The surface this nanobody covered was a stretch of helices and neighboring loops on U2 small nuclear ribonucleoprotein B from Giardia intestinalis, where hydrophobic side chains lay among serines and a few charged residues. All structures and binding effects described here were computed, and experiments would be needed to confirm them.

Target sequence: MNMLERNGTILFSEIDDRLTSQQIREALFVACSSFGPVLRVSSNRKALRGKAFVVFLCFPDAVACAARLHGTSFLSASLNAQIV

Starting nanobody: QVQLVESGGGLVQAGGSLRLSCAASGRTSSIVPVGWFRQAQGKEREFVATINWETGRTYYTNSVKGRFTISRDDATNTVYLQMNSLKPEDTAIYYCAAFTGSRPPGSRTIDYILYWGQGTQVTVSS

In silico complex, binder last:
């Protein structure tokens, strides 16, 4: 781990609202983990309807993940992924 | 119906090797095996390895780095876990994880839902 690198957080939005929080968390964890260590995946059908946060240990991995998944049909008609 | 079938588990002495495989069975071609998790007795299921279904990039939990290798054969839609230098702490039920997609008529989207296999026991004796 590079102690000089900060965490990176992605906000995913436009997620299909028929999916449960568990389905979203599991799918995002598996997909995002292929880009680097994931510290947390947060979703909530009330406060975060259609949205989820993924926190990466390393900021560059979050950037790569967001760039790769943005605009795809993963969990969505057109997934929005942005660094926050 | 779609089922994930893990194979290759068993009993092995410490320092030994096993190769797990996971293939989808059933009528859907949208099953994409992408990773492995494990659950030791009395513990929660934990991540082991994943492989990106498009790029082939891999990621491993720290305790298995350098010893385990995940790979994928796109032609057979099969994911493998080569486990070398096995330790007693690797003893667990190993589960394959896969995405299953569905596409409503007229939709340009594919919903991916994570699906679990039945598990295969790996036991490493000292």
């Amino acid at each position: 781990m590079n102690m000089l690198e900060r965490n990176g957080t992605i906000l995913f939005s436009e997620i299909d609202d028929r999916l449960t929080s568990q389905q979203i968390r599991e799918a995002l964890f598996v997909a995002c983990s292929s880009f680097g260590p994931v510290l947390r995946v947060s979703s909530n059908r009330k406060a975060l309807r259609g949205k989820a946060f993924v926190v990466f240990l390393c900021f560059p991995d979050a950037v790569a993940c967001a760039a790769r998944l943005h605009g795809t049909s993963f969990l969505s008609a057109s997934l929005n992924a942005q660094i926050v | 119906q779609v089922q994930l079938v893990e194979s290759g588990g068993g009993l092995v002495q410490a320092g030994g090797s096993l190769r797990l495989s996971c293939a989808a069975s059933g009528r859907t071609s949208s099953i994409v095996p992408v990773g492995w998790f494990r659950q030791a007795q009395g513990k929660e299921r934990e991540f082991v390895a994943t492989i990106n279904w498009e790029t082939g990039r891999t990621y491993y939990t720290n305790s298995v780095k350098g010893r385990f290798t995940i790979s994928r054969d796109d032609a057979t839609n099969t994911v493998y876990l080569q486990m070398n230098s096995l330790k007693p702490e690797d003893t667990a039920i190993y589960y394959c994880a896969a995405f299953t997609g569905s596409r409503p008529p007229g939709s340009r989207t594919i919903d991916y839902i994570l699906y679990w296999g039945q598990g295969t026991q790996v036991t490493v004796s000292s």

Numbering ran sequentially along each chain, without an antibody scheme, and residues below are the binder's unless marked as the target's. In the starting model, V34, F37, F47, F99 and L114 gathered around the helix bearing target F29 and V30. CDR2 reached target S33, S34, D61 and R68, while F99 and Y112 of CDR3 met target F74. This design was the initial running best.

Mutant 1, T109I with D111N, came out behind the running best in the prediction. In CDR3, T109 had only grazed target S73, and D111 had no stable partner. The pair removed a hydroxyl and a negative charge, and the mutant could not be placed confidently on the target. Such sparse contacts did not explain the loss.

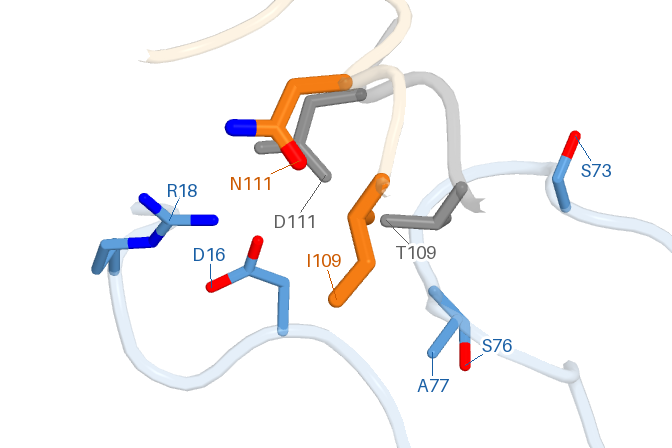
T109I and D111N near target R18, S73 and S76, with old side chains in gray, new ones in orange and target residues in blue. Dashes in these pictures mark polar contacts in a single prediction; only those that persist from model to model count as bonds in the text.

Mutant 2 carried I51D and Y59H in CDR2 and fell behind in the prediction. The Y59 ring had rested against target S33, S34, G36 and P37, where a helix gave way to a loop, while I51 had no regular contact. No reliable pose emerged. Histidine may have covered that corner poorly, or aspartate may have disturbed a position that usually faces a nanobody's core.

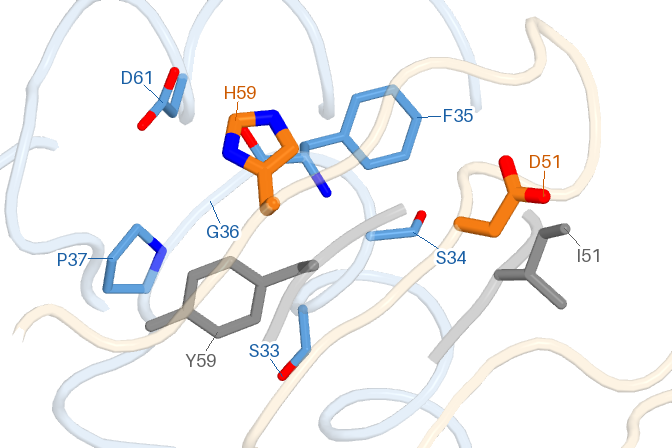
Y59H and I51D, with target S33, S34, G36 and P37.

With I51L and F99L, mutant 3 came out behind. F99 had bridged target V30 and A31 on the helix and target F74 on the adjacent loop. Both replacements kept hydrophobic character, yet the modelled binding mode became uncertain. Side-chain shape may have mattered, either at this patch or within the binder at position 51.

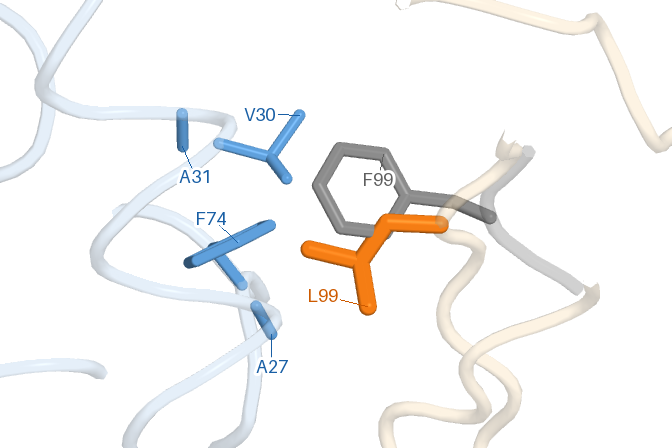
F99L among target A27, V30, A31 and F74.

The prediction put mutant 4, I51V plus R108H, behind the running best. Neither I51 in CDR2 nor R108 in CDR3 had consistently touched the target, and the mutant gave no dependable complex. Direct contacts offered no explanation.

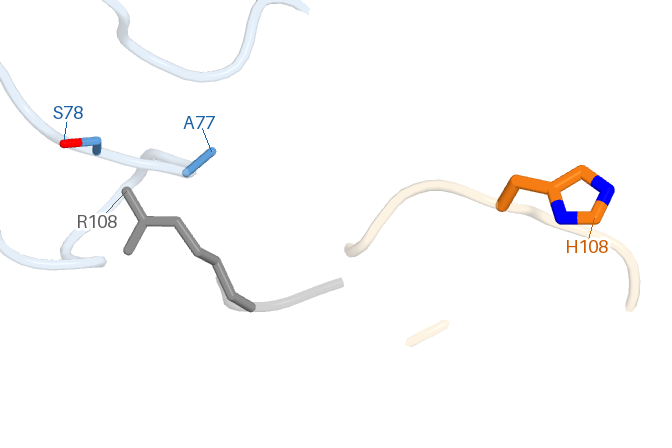
R108H beside target A77 and S78.

Mutant 5 combined F99S and Y112D and came out behind. Both aromatic rings had leaned on target F74, with F99 also covering target V30 and A31. A small polar group and a carboxylate would be expected to suit that greasy surface poorly, although no trustworthy pose was available to show their placement.

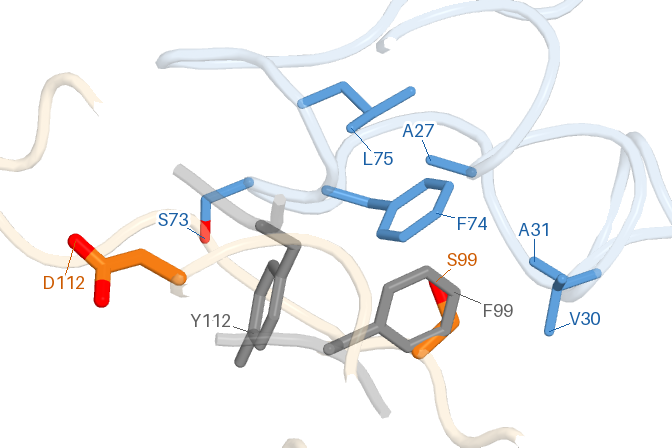
F99S and Y112D, with target V30, A31, F74 and L75.

R57F, R108N and T109L together left mutant 6 behind in the prediction. R57 in CDR2 had formed a salt bridge with target D61 and a hydrogen bond to the backbone of target F35, whereas the CDR3 positions had contributed little contact. A phenyl ring could supply neither interaction, which was one plausible reason why no convincing pose remained.

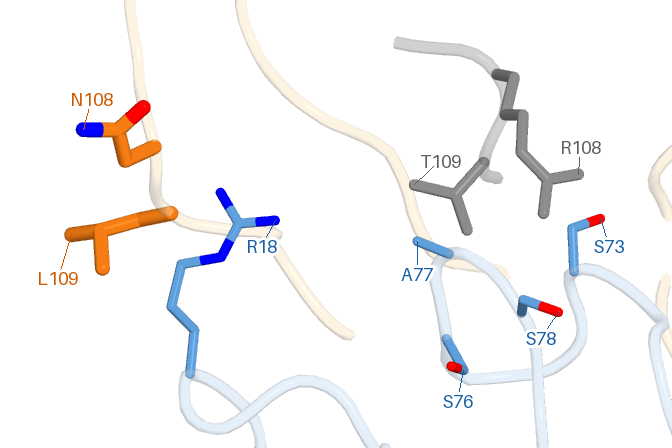
T109L and R108N near target R18, S73, S76 and A77.

Mutant 7, R108H with L114Y, trailed the running best in the prediction. L114, near the end of CDR3, had fitted against target E26 and V30, while R108 had no steady partner. Tyrosine may have been too bulky beside the helix, but the complex was too uncertain to show a clash.

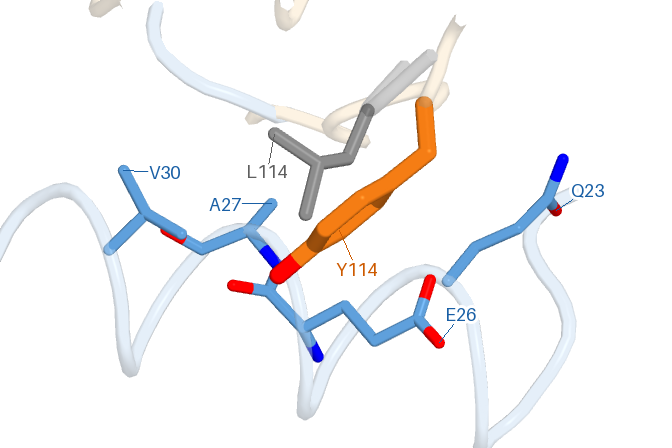
L114Y facing target Q23, E26, A27 and V30.

Mutant 8 introduced I51P, T109R and D111P, and it came out behind. Of the original residues, only T109 had brushed the target, at S73. Proline restricts the backbone and removes an amide hydrogen, so the lack of a settled pose may have reflected distortion of CDR2 or CDR3.

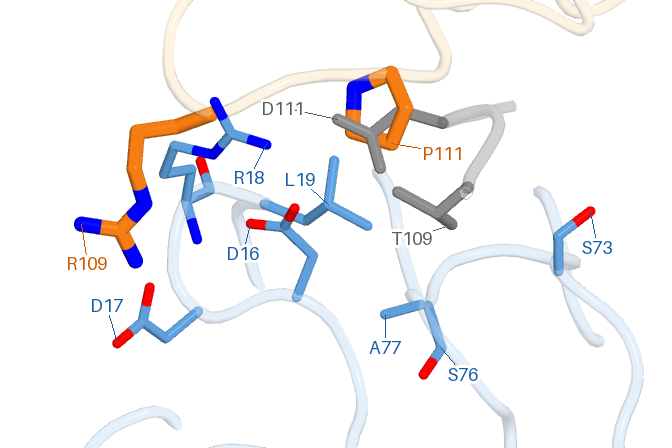
T109R and D111P, with target D16, R18, S73 and S76.

For mutant 9, D111A and L114R, the predicted result was behind the running best. D111 had no lasting contact, but L114 had lain against target E26 and V30. Although arginine might in principle have paired with the glutamate, no reliable pose formed. As with tyrosine, a larger and more polar group may have fitted badly next to target V30.

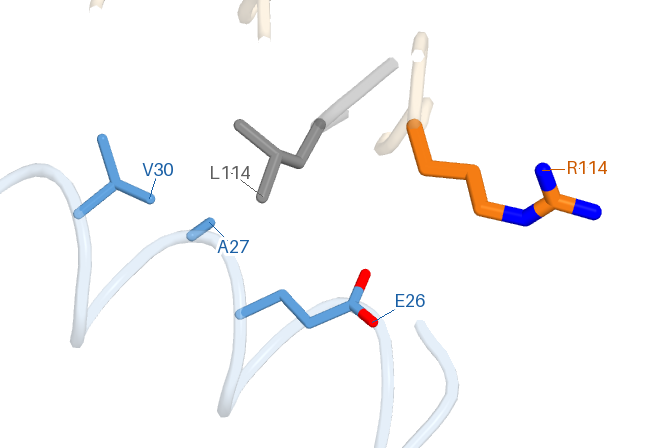
L114R beside target E26, A27 and V30.

Mutant 10 paired R57Q with T109L and came out behind in the prediction. Glutamine could still donate hydrogen bonds but lacked the charge that R57 had offered target D61, while leucine replaced a threonine that just reached target S73. The model could not position this mutant with confidence. Since mutant 6 also carried T109L, the loss could not be assigned to position 57 alone.

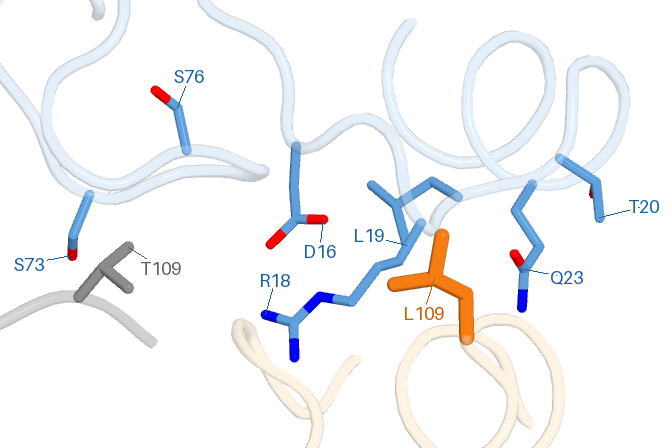
T109L near target R18, L19, S73 and S76.

Mutant 11, with R57K, Y59F and D111S, came out about level in the prediction, so the starting design stayed the running best. K57 only skimmed target D61, without the salt bridge or backbone hydrogen bond. F59 retained just target P37 from the tyrosine's partners, and S111 lightly met target S73. Keeping a positive charge and an aromatic ring may have sufficed despite the thinner contacts.

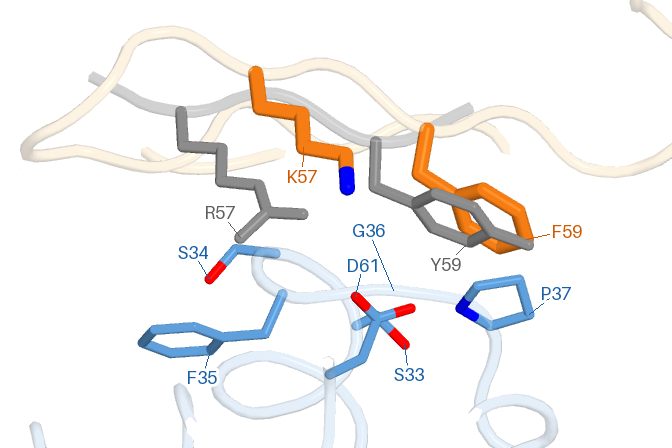
Y59F and R57K, with target F35, P37 and D61.

Mutant 12 carried Y59N, S102R and R103H and came out ahead in the prediction, becoming the running best. Where tyrosine had lain across the end of the helix, N59 hydrogen-bonded to the backbone of target S33 and G36. A short amide plausibly suited the backbone groups left exposed there. In CDR3, R102 gained a faint contact with target S73 and H103 found no partner, though neither could be excluded as a contributor.

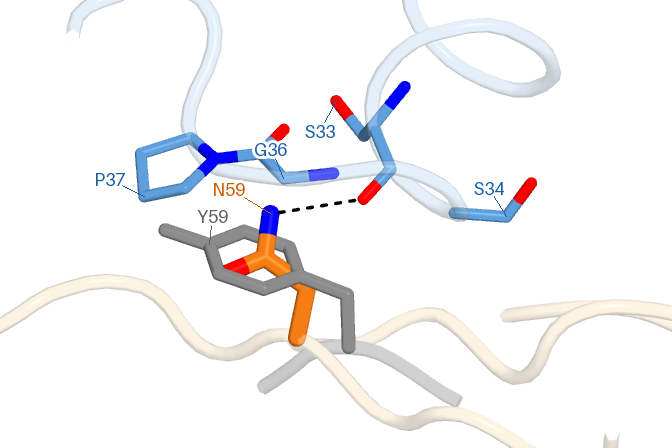
Y59N beside target S33, S34, G36 and P37.

T50I and L114I put mutant 13 far behind that design in the prediction. T50 in CDR2 had sat against target S33, and L114 against target E26 and V30. The mutant had no credible pose. Isoleucine may have crowded the serine at position 50, or its branching near the backbone may have spoiled the fit at position 114.

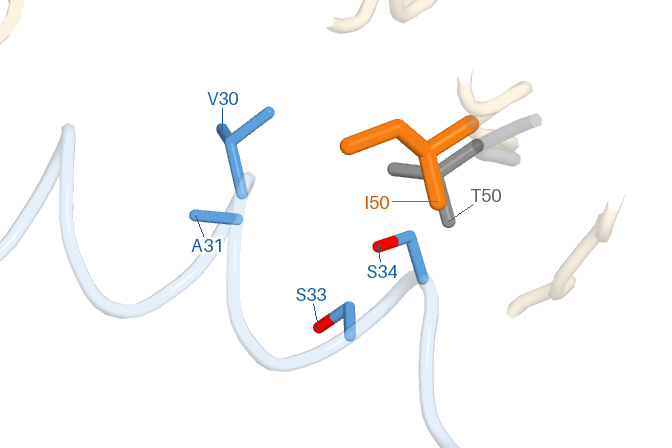
T50I, with target V30, A31, S33 and S34.

Mutant 14, T100Y with I113G, came out ahead and became the running best. Neither original CDR3 residue had held a steady contact, nor did Y100, while G113 lightly approached target A27, F74 and L75. The binder shifted: framework R45 gained a salt bridge with target E26, F37 exchanged target F29 for E26, and N59 lost its bond to target S33. Removing a branched side chain may have let the binder settle differently, although Y100 could also have reshaped the loop.

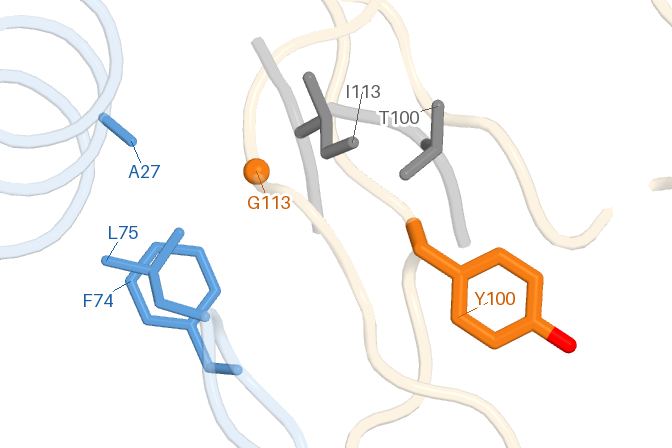
I113G and T100Y near target A27, F74 and L75.

The prediction placed mutant 15, carrying T55N, I110Q and Y112D, far behind. In the running best, I110 had covered target L75, S76 and A77, and Y112 had lain against target R18 and L19, hydrogen-bonding to the arginine. Q110 and D112 made only glancing contacts, and N55 lost a light touch on target S34. As the pose moved, F37 and W116 left target E26, although R57 recovered its bonds to target F35 and D61. Loss of hydrophobic cover over the target loops was a likely cost.

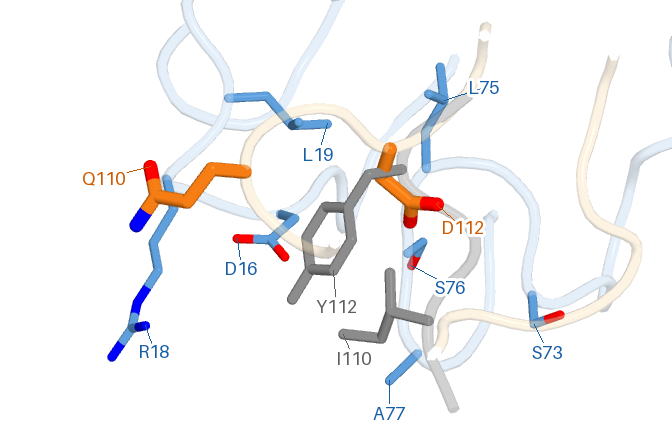
Y112D and I110Q, with target R18, L19, L75, S76 and A77.

Mutant 16, G101A with Y112E, came out behind in the prediction. Position 101 had no stable contact before or after, and E112 gave up the tyrosine's hold on target R18 and L19. The shifted pose brought I110 onto target F74 and bonded R57 to the backbone of target F35, apparently without compensating. Alongside the aspartate mutants, this suggested that an acid was a poor substitute for the ring at 112.

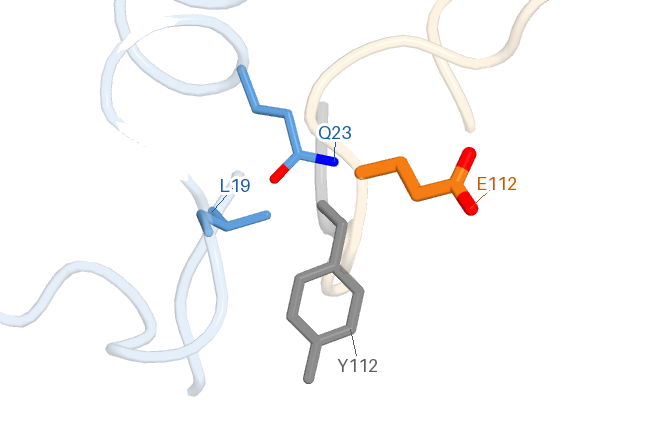
Y112E, with target L19 and Q23.

With P33A and F99V, mutant 17 came out ahead and took over as the running best. In CDR1, A33 edged up to target V30, A31 and S34, where proline had made no steady contact. V99 kept target A31 and F74 but released target V30, which gained packing from F47 and a backbone hydrogen bond from T50. V32 also settled against target F35. The smaller residues may have allowed closer seating. Leucine and serine at 99 had been tried with other partners in an earlier background, so no simple size rule followed.

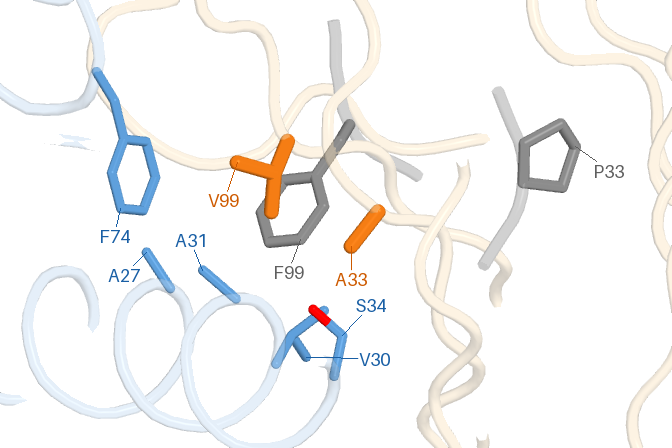
F99V and P33A among target V30, A31, S34 and F74.

Mutant 18 altered CDR1 through V32H and V34M and landed far behind in the prediction. V32 had nestled against target F35 and R68. H32 kept the former and hydrogen-bonded to target S34 but lost the arginine, while M34 lost a slight contact with target V30. F47 and T50 also surrendered contacts along the helix, despite added packing by N59 and V99. The larger side chains may have pushed the binder out of its close fit.

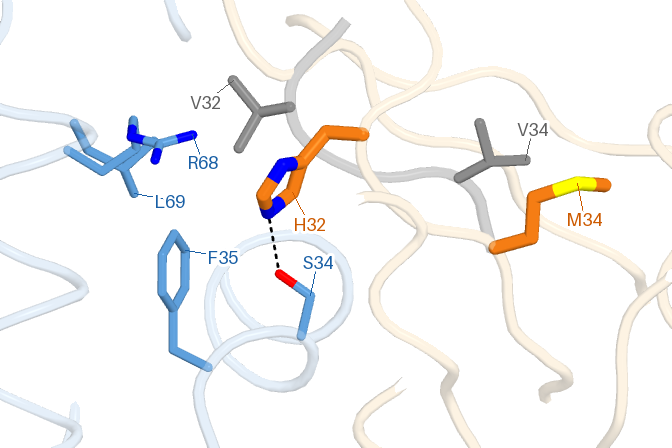
V32H and V34M, with target S34, F35, R68 and L69.

Mutant 19 joined G101A to T109A and came out ahead in the prediction, so both were kept. A101 preserved the glycine's backbone hydrogen bonding to target S73 and added packing against target T72. A109 gave up a hydrogen bond to target R18. The new methyl at 101 may have helped because the backbone now lay against the target loop, unlike in mutant 16, which had also lost Y112. Neither replacement was tested alone.

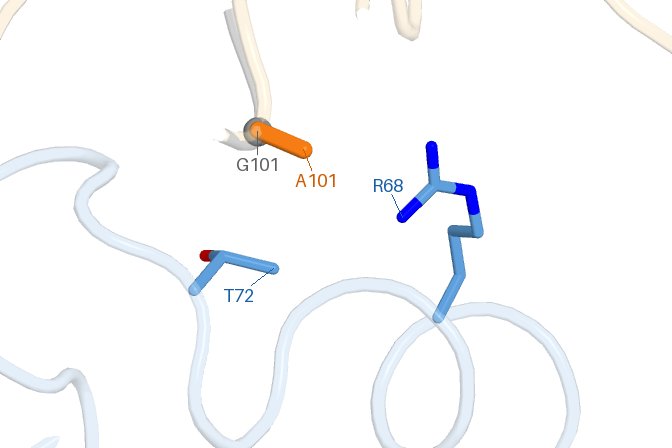
G101A beside target R68 and T72.

Mutant 19 was the overall best and came out far ahead of the start in the prediction, with a confidently modelled interface. It carried P33A, Y59N, F99V, T100Y, G101A, S102R, R103H, T109A and I113G.

Final sequence: QVQLVESGGGLVQAGGSLRLSCAASGRTSSIVAVGWFRQAQGKEREFVATINWETGRTNYTNSVKGRFTISRDDATNTVYLQMNSLKPEDTAIYYCAAVYARHPPGSRAIDYGLYWGQGTQVTVSS

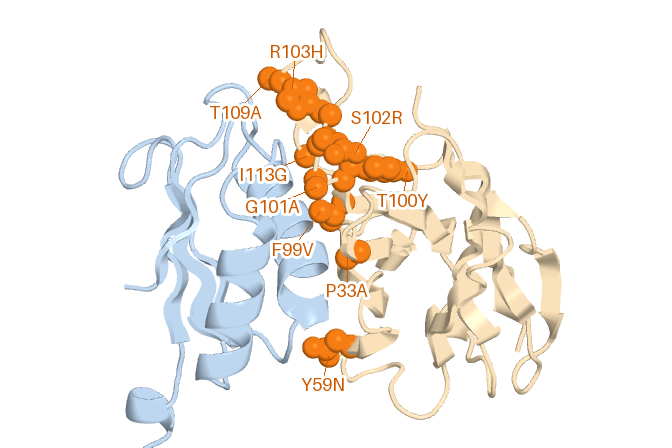
The whole final complex, with the target in pale blue, the binder in pale orange and side chains that differ from the start as orange spheres.

The predictions favored a hydrophobic center over target F29, V30, A31 and F74, supplied by aromatic F37 and F47 and aliphatic V99 and L114. Small polar side chains at T50, N52 and N59 hydrogen-bonded along the helix around target S33 and S34. Complementary charges surrounded them, with R45 meeting target E26, E54 meeting target R68 and R57 meeting target D61. Compact V32 fitted against target F35 and R68. In CDR3, the backbones of A101 and H103 bonded to target S73, while Y112 lay against target D16, L75 and S76. Small residues at 33 and 113 accompanied gains in contact elsewhere.

The predictions disfavored mutants with acids at 112, a polar residue at 99 or 110, added bulk at 32, 34 or 50, no positive charge at 57, or any tested replacement of I51 or L114. Because every mutant changed several positions, these preferences applied most securely to the combinations tried.